Engineer: The binder covers a patch of helix, strand and loop on an RNA-binding protein from Peptococcus, where hydrophobic side chains lie between charged ones.

The target sequence is: MTVLTKKQIKGLRKMAQTTKGTVQVGKSGVTDGTLINLNEALLAHELVKVTVLKNSTDAIGDIAEALADASEAVLVQVIGRQIVLYKQNPDKPFIELADL

The starting minibinder, 75 residues long, is: DFEELKEYMLQLDEEEFTRGIRQVKRQFYRELREERERGGQSEQELDDDEDYFQFLMTQLRIMHKRALRLRRAQQ

Here is the predicted structure of the unmutated complex.
Amino acid sequence: MTVLTKKQIKGLRKMAQTTKGTVQVGKSGVTDGTLINLNEALLAHELVKVTVLKNSTDAIGDIAEALADASEAVLVQVIGRQIVLYKQNPDKPFIELADL
Amino acid sequence: DFEELKEYMLQLDEEEFTRGIRQVKRQFYRELREERERGGQSEQELDDDEDYFQFLMTQLRIMHKRALRLRRAQQ
């Protein structure tokens, strides 16, 4: 899989500024339920913001890498307790990378 | 160039990968420092280059972790 370009990553990060967090990671960490919710959100929106709640004791970077690995998504950004992931919908892509 | 680096790095074991990443980072930051001192690029351009480099290194680590897991699962 070809890695995203500098321009594409910058564009996705710009879009993420207005993306609402719809997936949360709490005290239990990255669970099967978390991954189900994340994968559903990635299929629906392709660019997803995950919020790591303050009751989580895991390192944010470790959570981000685990989510990206398990969902086969691109880790676009980590800002504070928010993790931005991108995965193109294989059937009906929404985000046009060329427009970024 | 990143595709060639990726192909090479993904075949490494954990210790070799760690050493390789340290080497790549050392080279990149040396070049970044020299460019900043030279003044030929704006600070924004240098920041963008650093941000993208960090993104690439993170992706490489994730891909390597996955590659190791897949190799172990085949045993």

Analyst: All structures and binding outcomes here are predictions from modelled complexes, not measurements. The binder's third helix makes most of the contacts, running from the target's basic K6 and K10, across V3, I9 and L75, to its acidic E65 and D69.

Engineer: With the start as our reference, are the binder substitutions Y52Q, Q59L and R66L favourable for binding?

Analyst: Strongly unfavourable, the prediction says. In the reference, Y52 and Q59 hydrogen-bond to the target's backbone at L4 and L75, and R66 forms a salt bridge with its D69. This design has no reliable pose, so the cause is uncertain.

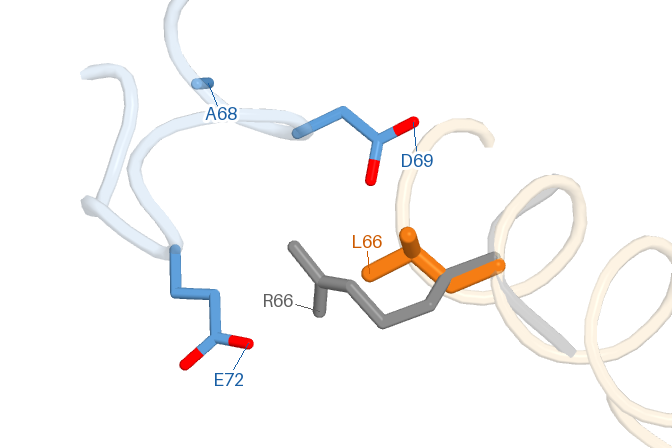
R66L overlaid on the reference pose near target A68, D69 and E72, with the old side chain gray, the new orange and the target blue. These views use one predicted model apiece and draw its polar contacts as dashes; the description keeps to bonds found in a majority of the models.

Engineer: Could E3A with Q59N cost the binder some grip?

Analyst: No, the predicted grip tightens greatly, and this becomes the reference. E3, in the first helix, only grazed the target. The shorter N59 keeps the backbone hydrogen bond to target L75 and now packs against it too. Binder I62, M63 and R66 gain packing on target A68, M1 and E72 respectively, though F55 leaves target V3. The shorter amide may let the helix sit closer.

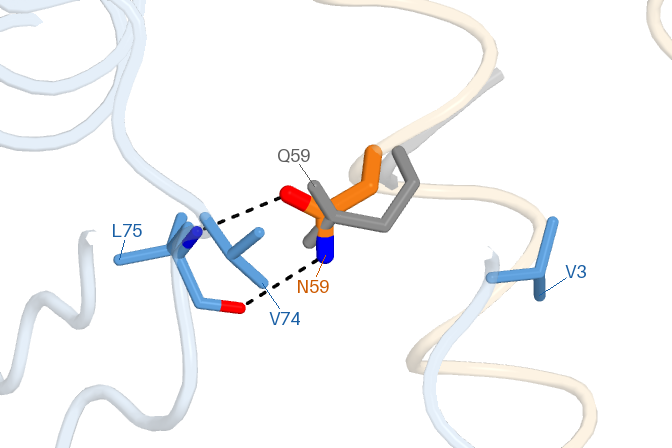
Q59N with target V3, V74 and L75.

Engineer: How would you characterise F55H, R61N and K65R?

Analyst: Predicted binding is essentially unchanged, so the reference stays. H55 keeps target I9 and trades packing on V74 for a hydrogen bond to the L75 backbone. N61 drops its salt bridge to target E65, while R65 preserves the other, which may suffice.

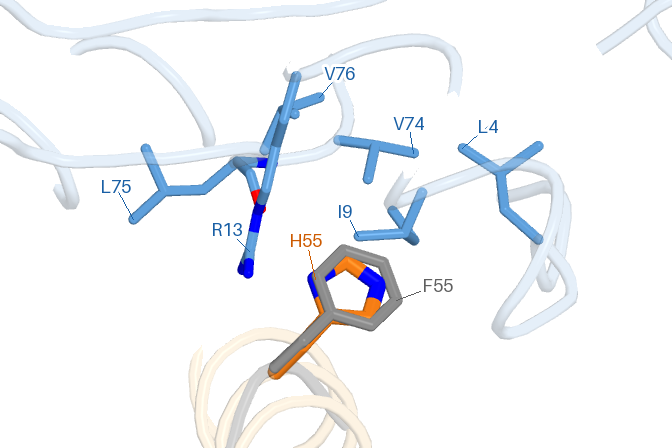
F55H with target I9, V74 and L75.

Engineer: Does binding survive F2Q and R61A intact?

Analyst: Yes, it is predicted intact, without gain. Position 2, in the first helix, loses most of its contact with target V3, and A61 cannot pair with target E65. Both contacts appear dispensable.

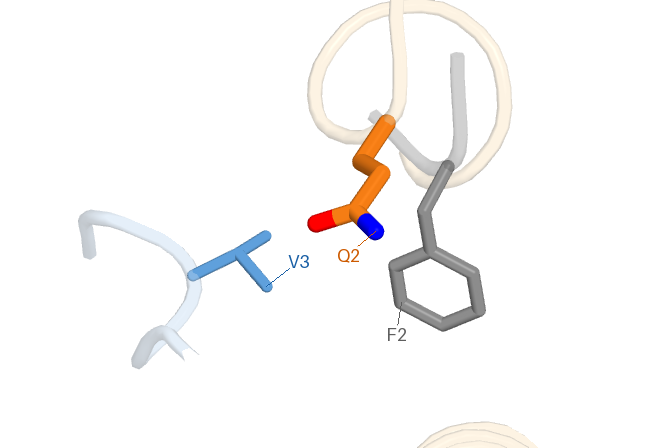
F2Q with target V3.

Engineer: Is Y52E with N59R favourable or unfavourable?

Analyst: Very unfavourable in the model, with no dependable pose. The reference's Y52 rests on target T5 and K6, and its N59 on L75. Charged replacements may fit poorly where both originals combine packing with backbone hydrogen bonds.

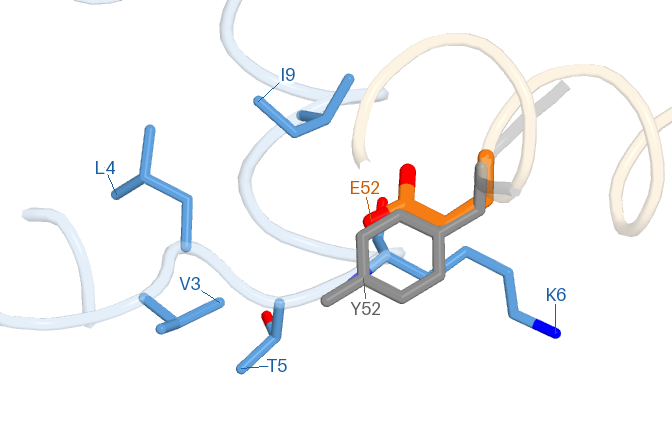
Y52E overlaid on the reference pose near target L4, T5 and K6.

Engineer: Might F2A and F55L loosen the hold?

Analyst: No, the computed hold is firmer, making this the reference. A2 hardly reaches target V3. L55 keeps target I9 and exchanges V74 for L75 and V76, so a branched aliphatic chain may suit this hydrophobic patch better than phenylalanine. Binder D51 gains a salt bridge to target R13, and Y52 and M63 gain packing on I9 and V3, although I62 leaves L75.

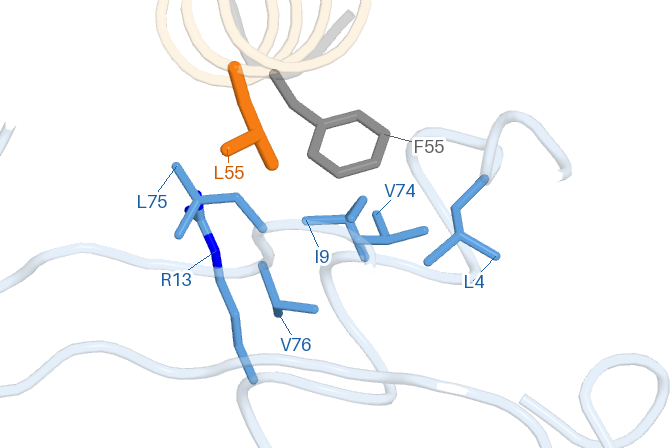
F55L with target I9, V74, L75 and V76.

Engineer: What is the binding outcome of D48N with D51A?

Analyst: Impaired binding is predicted. These third-helix aspartates pair with the target's K10 and R13, and both salt bridges disappear. That basic helix seems to want negative charge opposite it.

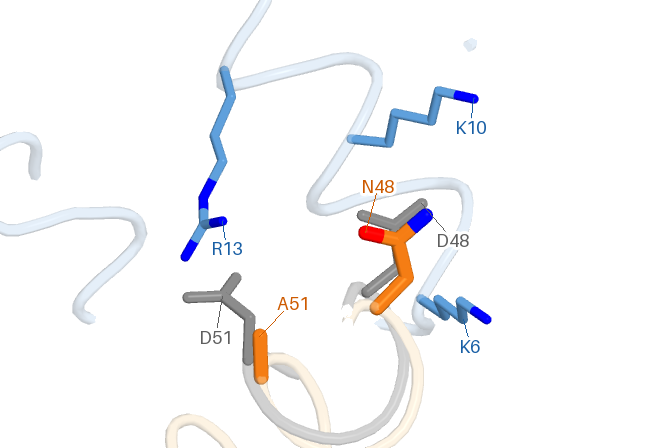
D48N and D51A with target K6, K10 and R13.

Engineer: Does binding withstand M63I, R66L and R69M?

Analyst: No, it is expected to weaken sharply. I63 keeps target M1 but loses V3, and L66 still packs on target E72. M69 gives up the salt bridge to target D69, which binder K65 now packs against. Removing two positive charges facing an acidic surface is a plausible cause.

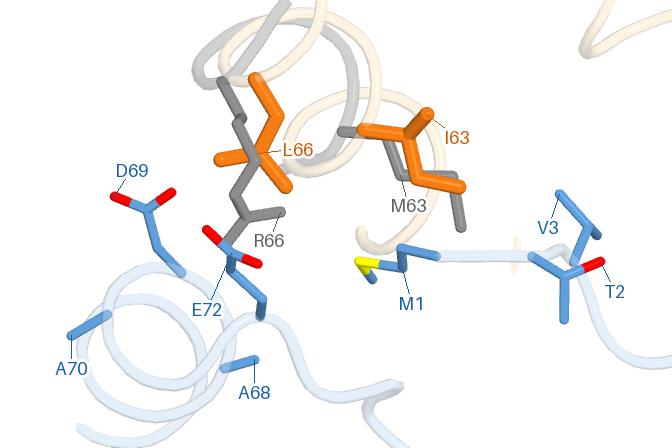
R66L and M63I with target M1, V3, D69 and E72.

Engineer: Are A2F, L55M and M63R favourable?

Analyst: Unfavourable, by prediction. F2 regains target V3, but R63 loses it, and M55 keeps I9 while losing L75 and V76. The bridge from binder D51 to target R13 also goes. Restored packing at the edge apparently cannot offset thinner packing in the middle.

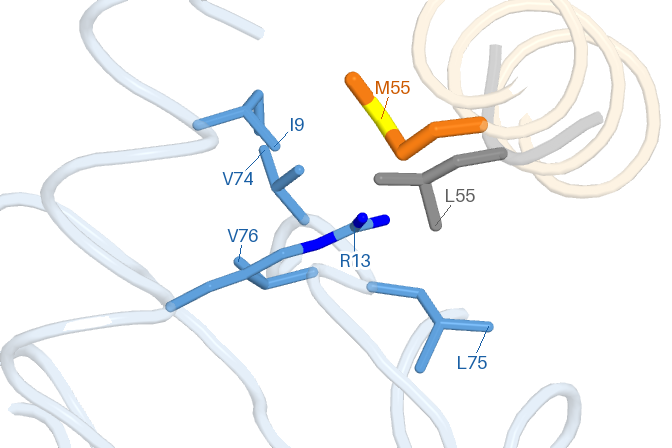
L55M with target I9, L75 and V76.

Engineer: Could N59L, I62N and R69H cost some grip?

Analyst: Yes, the modelled grip loosens drastically, and no pose is trustworthy. Leucine's side chain cannot make N59's hydrogen bond to target L75. Asparagine is less hydrophobic than I62, which lies against target E65, A68 and D69, and mostly neutral histidine is a poor partner for D69. Any could contribute.

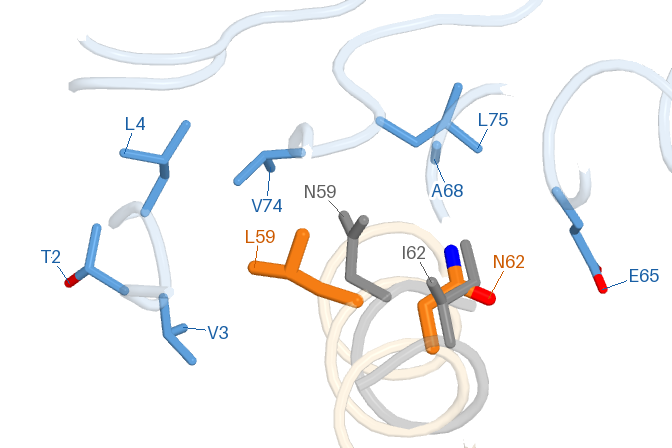
I62N and N59L overlaid on the reference pose near target E65, A68 and L75.

Engineer: Characterise the outcome of Y52F with R69I.

Analyst: Predicted binding is severely impaired. F52 still packs on target T5, K6 and I9, but without the hydroxyl it loses the hydrogen bond to the L4 backbone. I69 loses the salt bridge to target D69. Packing alone seems insufficient, though the two polar losses cannot be separated.

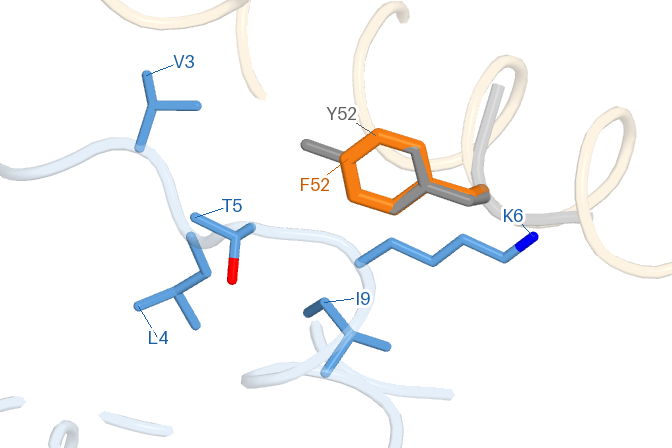
Y52F with target L4, T5, K6 and I9.

Engineer: Does binding come through L56N and R61Y intact?

Analyst: Yes, at about the same predicted level, so the reference stands. L56 only brushed target V3, whereas N56 packs there and hydrogen-bonds to the V3 and L4 backbone. Y61 packs on target E65 instead of forming a salt bridge. Among other shifts, binder K6 loses target M1 and V3, and D48 its bridge to target K10, perhaps cancelling the gains.

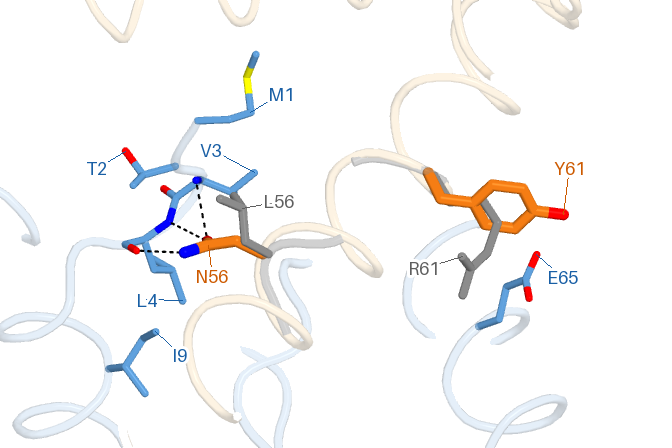
L56N and R61Y with target V3, L4 and E65.

Engineer: Favourable or unfavourable: K6F, Q11P and L68V?

Analyst: Favourable in the prediction, and this is the new reference. In the first helix, F6 gives up the lysine's hydrogen bond to the target's M1 backbone but packs on both M1 and V3. Binder L10 also reaches M1, while M63 leaves V3. A hydrophobic cover may suit the target's N-terminus. Loop position 11 and third-helix position 68 make no lasting target contact either way, but could act through the fold.

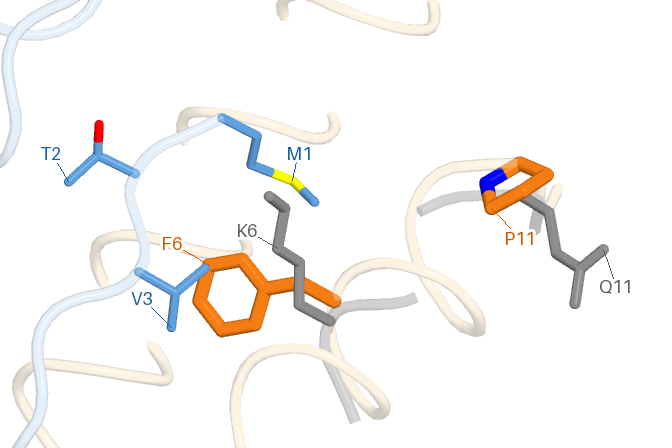
K6F and Q11P with target M1, T2 and V3.

Engineer: Would A3E and L56M weaken the grip?

Analyst: No, the predicted grip stays much as before, as does the reference. Position 3 skims target V3 either way, and M56 loses leucine's marginal touch there. Tolerating glutamate again suggests that Q59N drove the earlier gain.

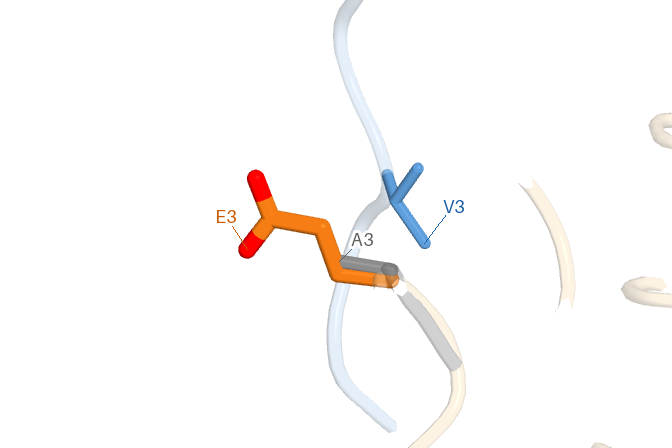
A3E with target V3.

Engineer: What outcome do Y52E and R69N give?

Analyst: Greatly impaired binding is computed, with no convincing pose. Glutamate lacks the ring that Y52 lays across target L4, T5, K6 and I9, and asparagine lacks the charge that pairs with target D69. Either loss might be responsible.

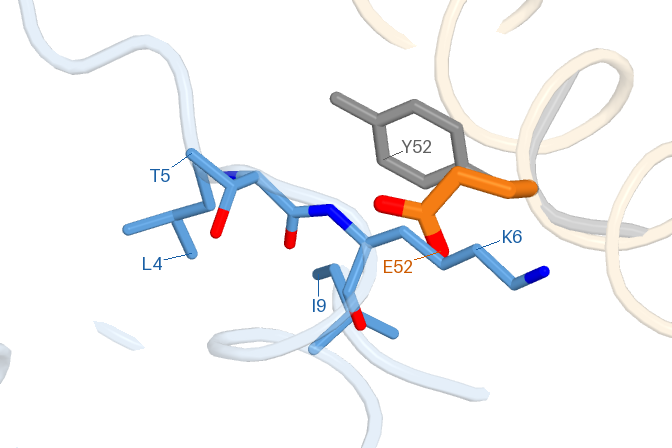
Y52E overlaid on the reference pose near target L4, T5, K6 and I9.

Engineer: Does binding survive D51W and N59L?

Analyst: No, predicted binding falls steeply and the pose is unresolved. Tryptophan puts a bulky, uncharged ring where D51 pairs with target R13, and leucine removes the amide that bonds to the target's L75 backbone. Each design with L59 has lacked a reliable pose, though always alongside other substitutions.

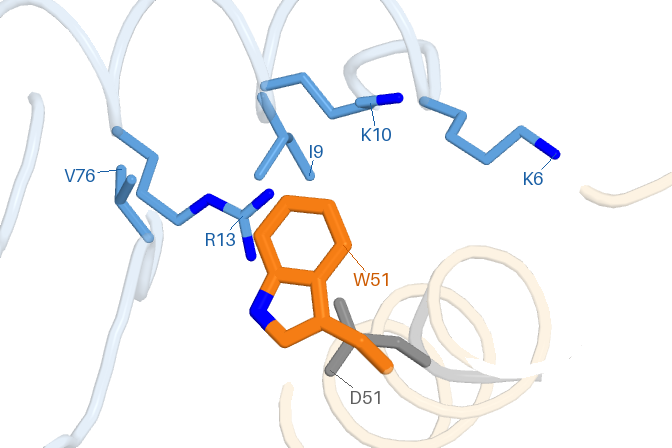
D51W overlaid on the reference pose near target K10 and R13.

Engineer: Are L10F, Y52L and L56N favourable?

Analyst: Highly unfavourable, as modelled, and the pose shifts. F10 loses target M1. L52 packs on target K6, I9 and K10 without the L4 hydrogen bond, N56 merely grazes L4 and I9, and binder D48 loses its salt bridge. Since L56N was tolerated in another design, suspicion falls more on the other two.

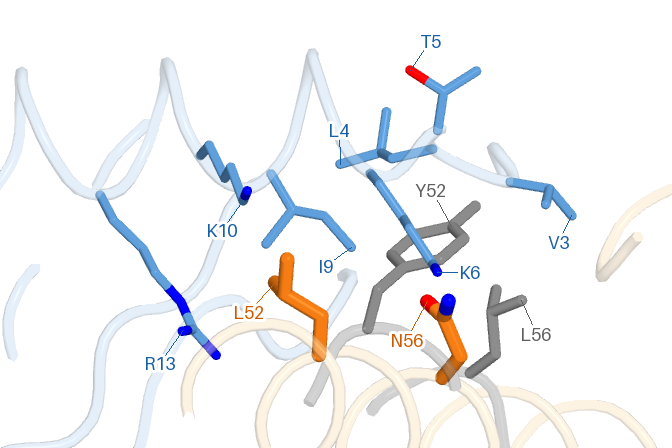
Y52L and L56N with target L4, K6, I9 and K10.

Engineer: Which design is best overall?

Analyst: The one carrying F2A, E3A, K6F, Q11P, F55L, Q59N and L68V. It has a confidently modelled interface and is predicted to bind far better than the start.

Its sequence is: DAAELFEYMLPLDEEEFTRGIRQVKRQFYRELREERERGGQSEQELDDDEDYFQLLMTNLRIMHKRAVRLRRAQQ

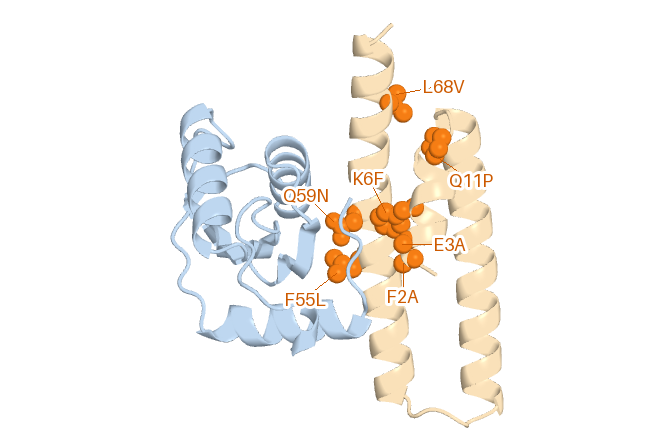
The final complex, with the target pale blue, the binder pale orange and side chains that differ from the start as orange spheres.

Engineer: What does this target want from a binder?

Analyst: The predictions favour two side chains that both pack and hydrogen-bond to the target's backbone: tyrosine at binder position 52 for L4, and asparagine at 59 for L75. They favour hydrophobic contact from binder L55 on target I9, L75 and V76, from I62 near A68, and from F6, L10 and M63 on the N-terminus. Binder aspartates 48, 49 and 51 complement the target's K10, K6 and R13, while binder K65, R66 and R69 complement its E65, E72 and D69.

Positions 2, 3 and 61 look tolerant. The predictions argue against replacing Y52 or R69, putting leucine or arginine at 59, or removing the acids at 48 and 51, although all these judgements rest on substitutions made in combination.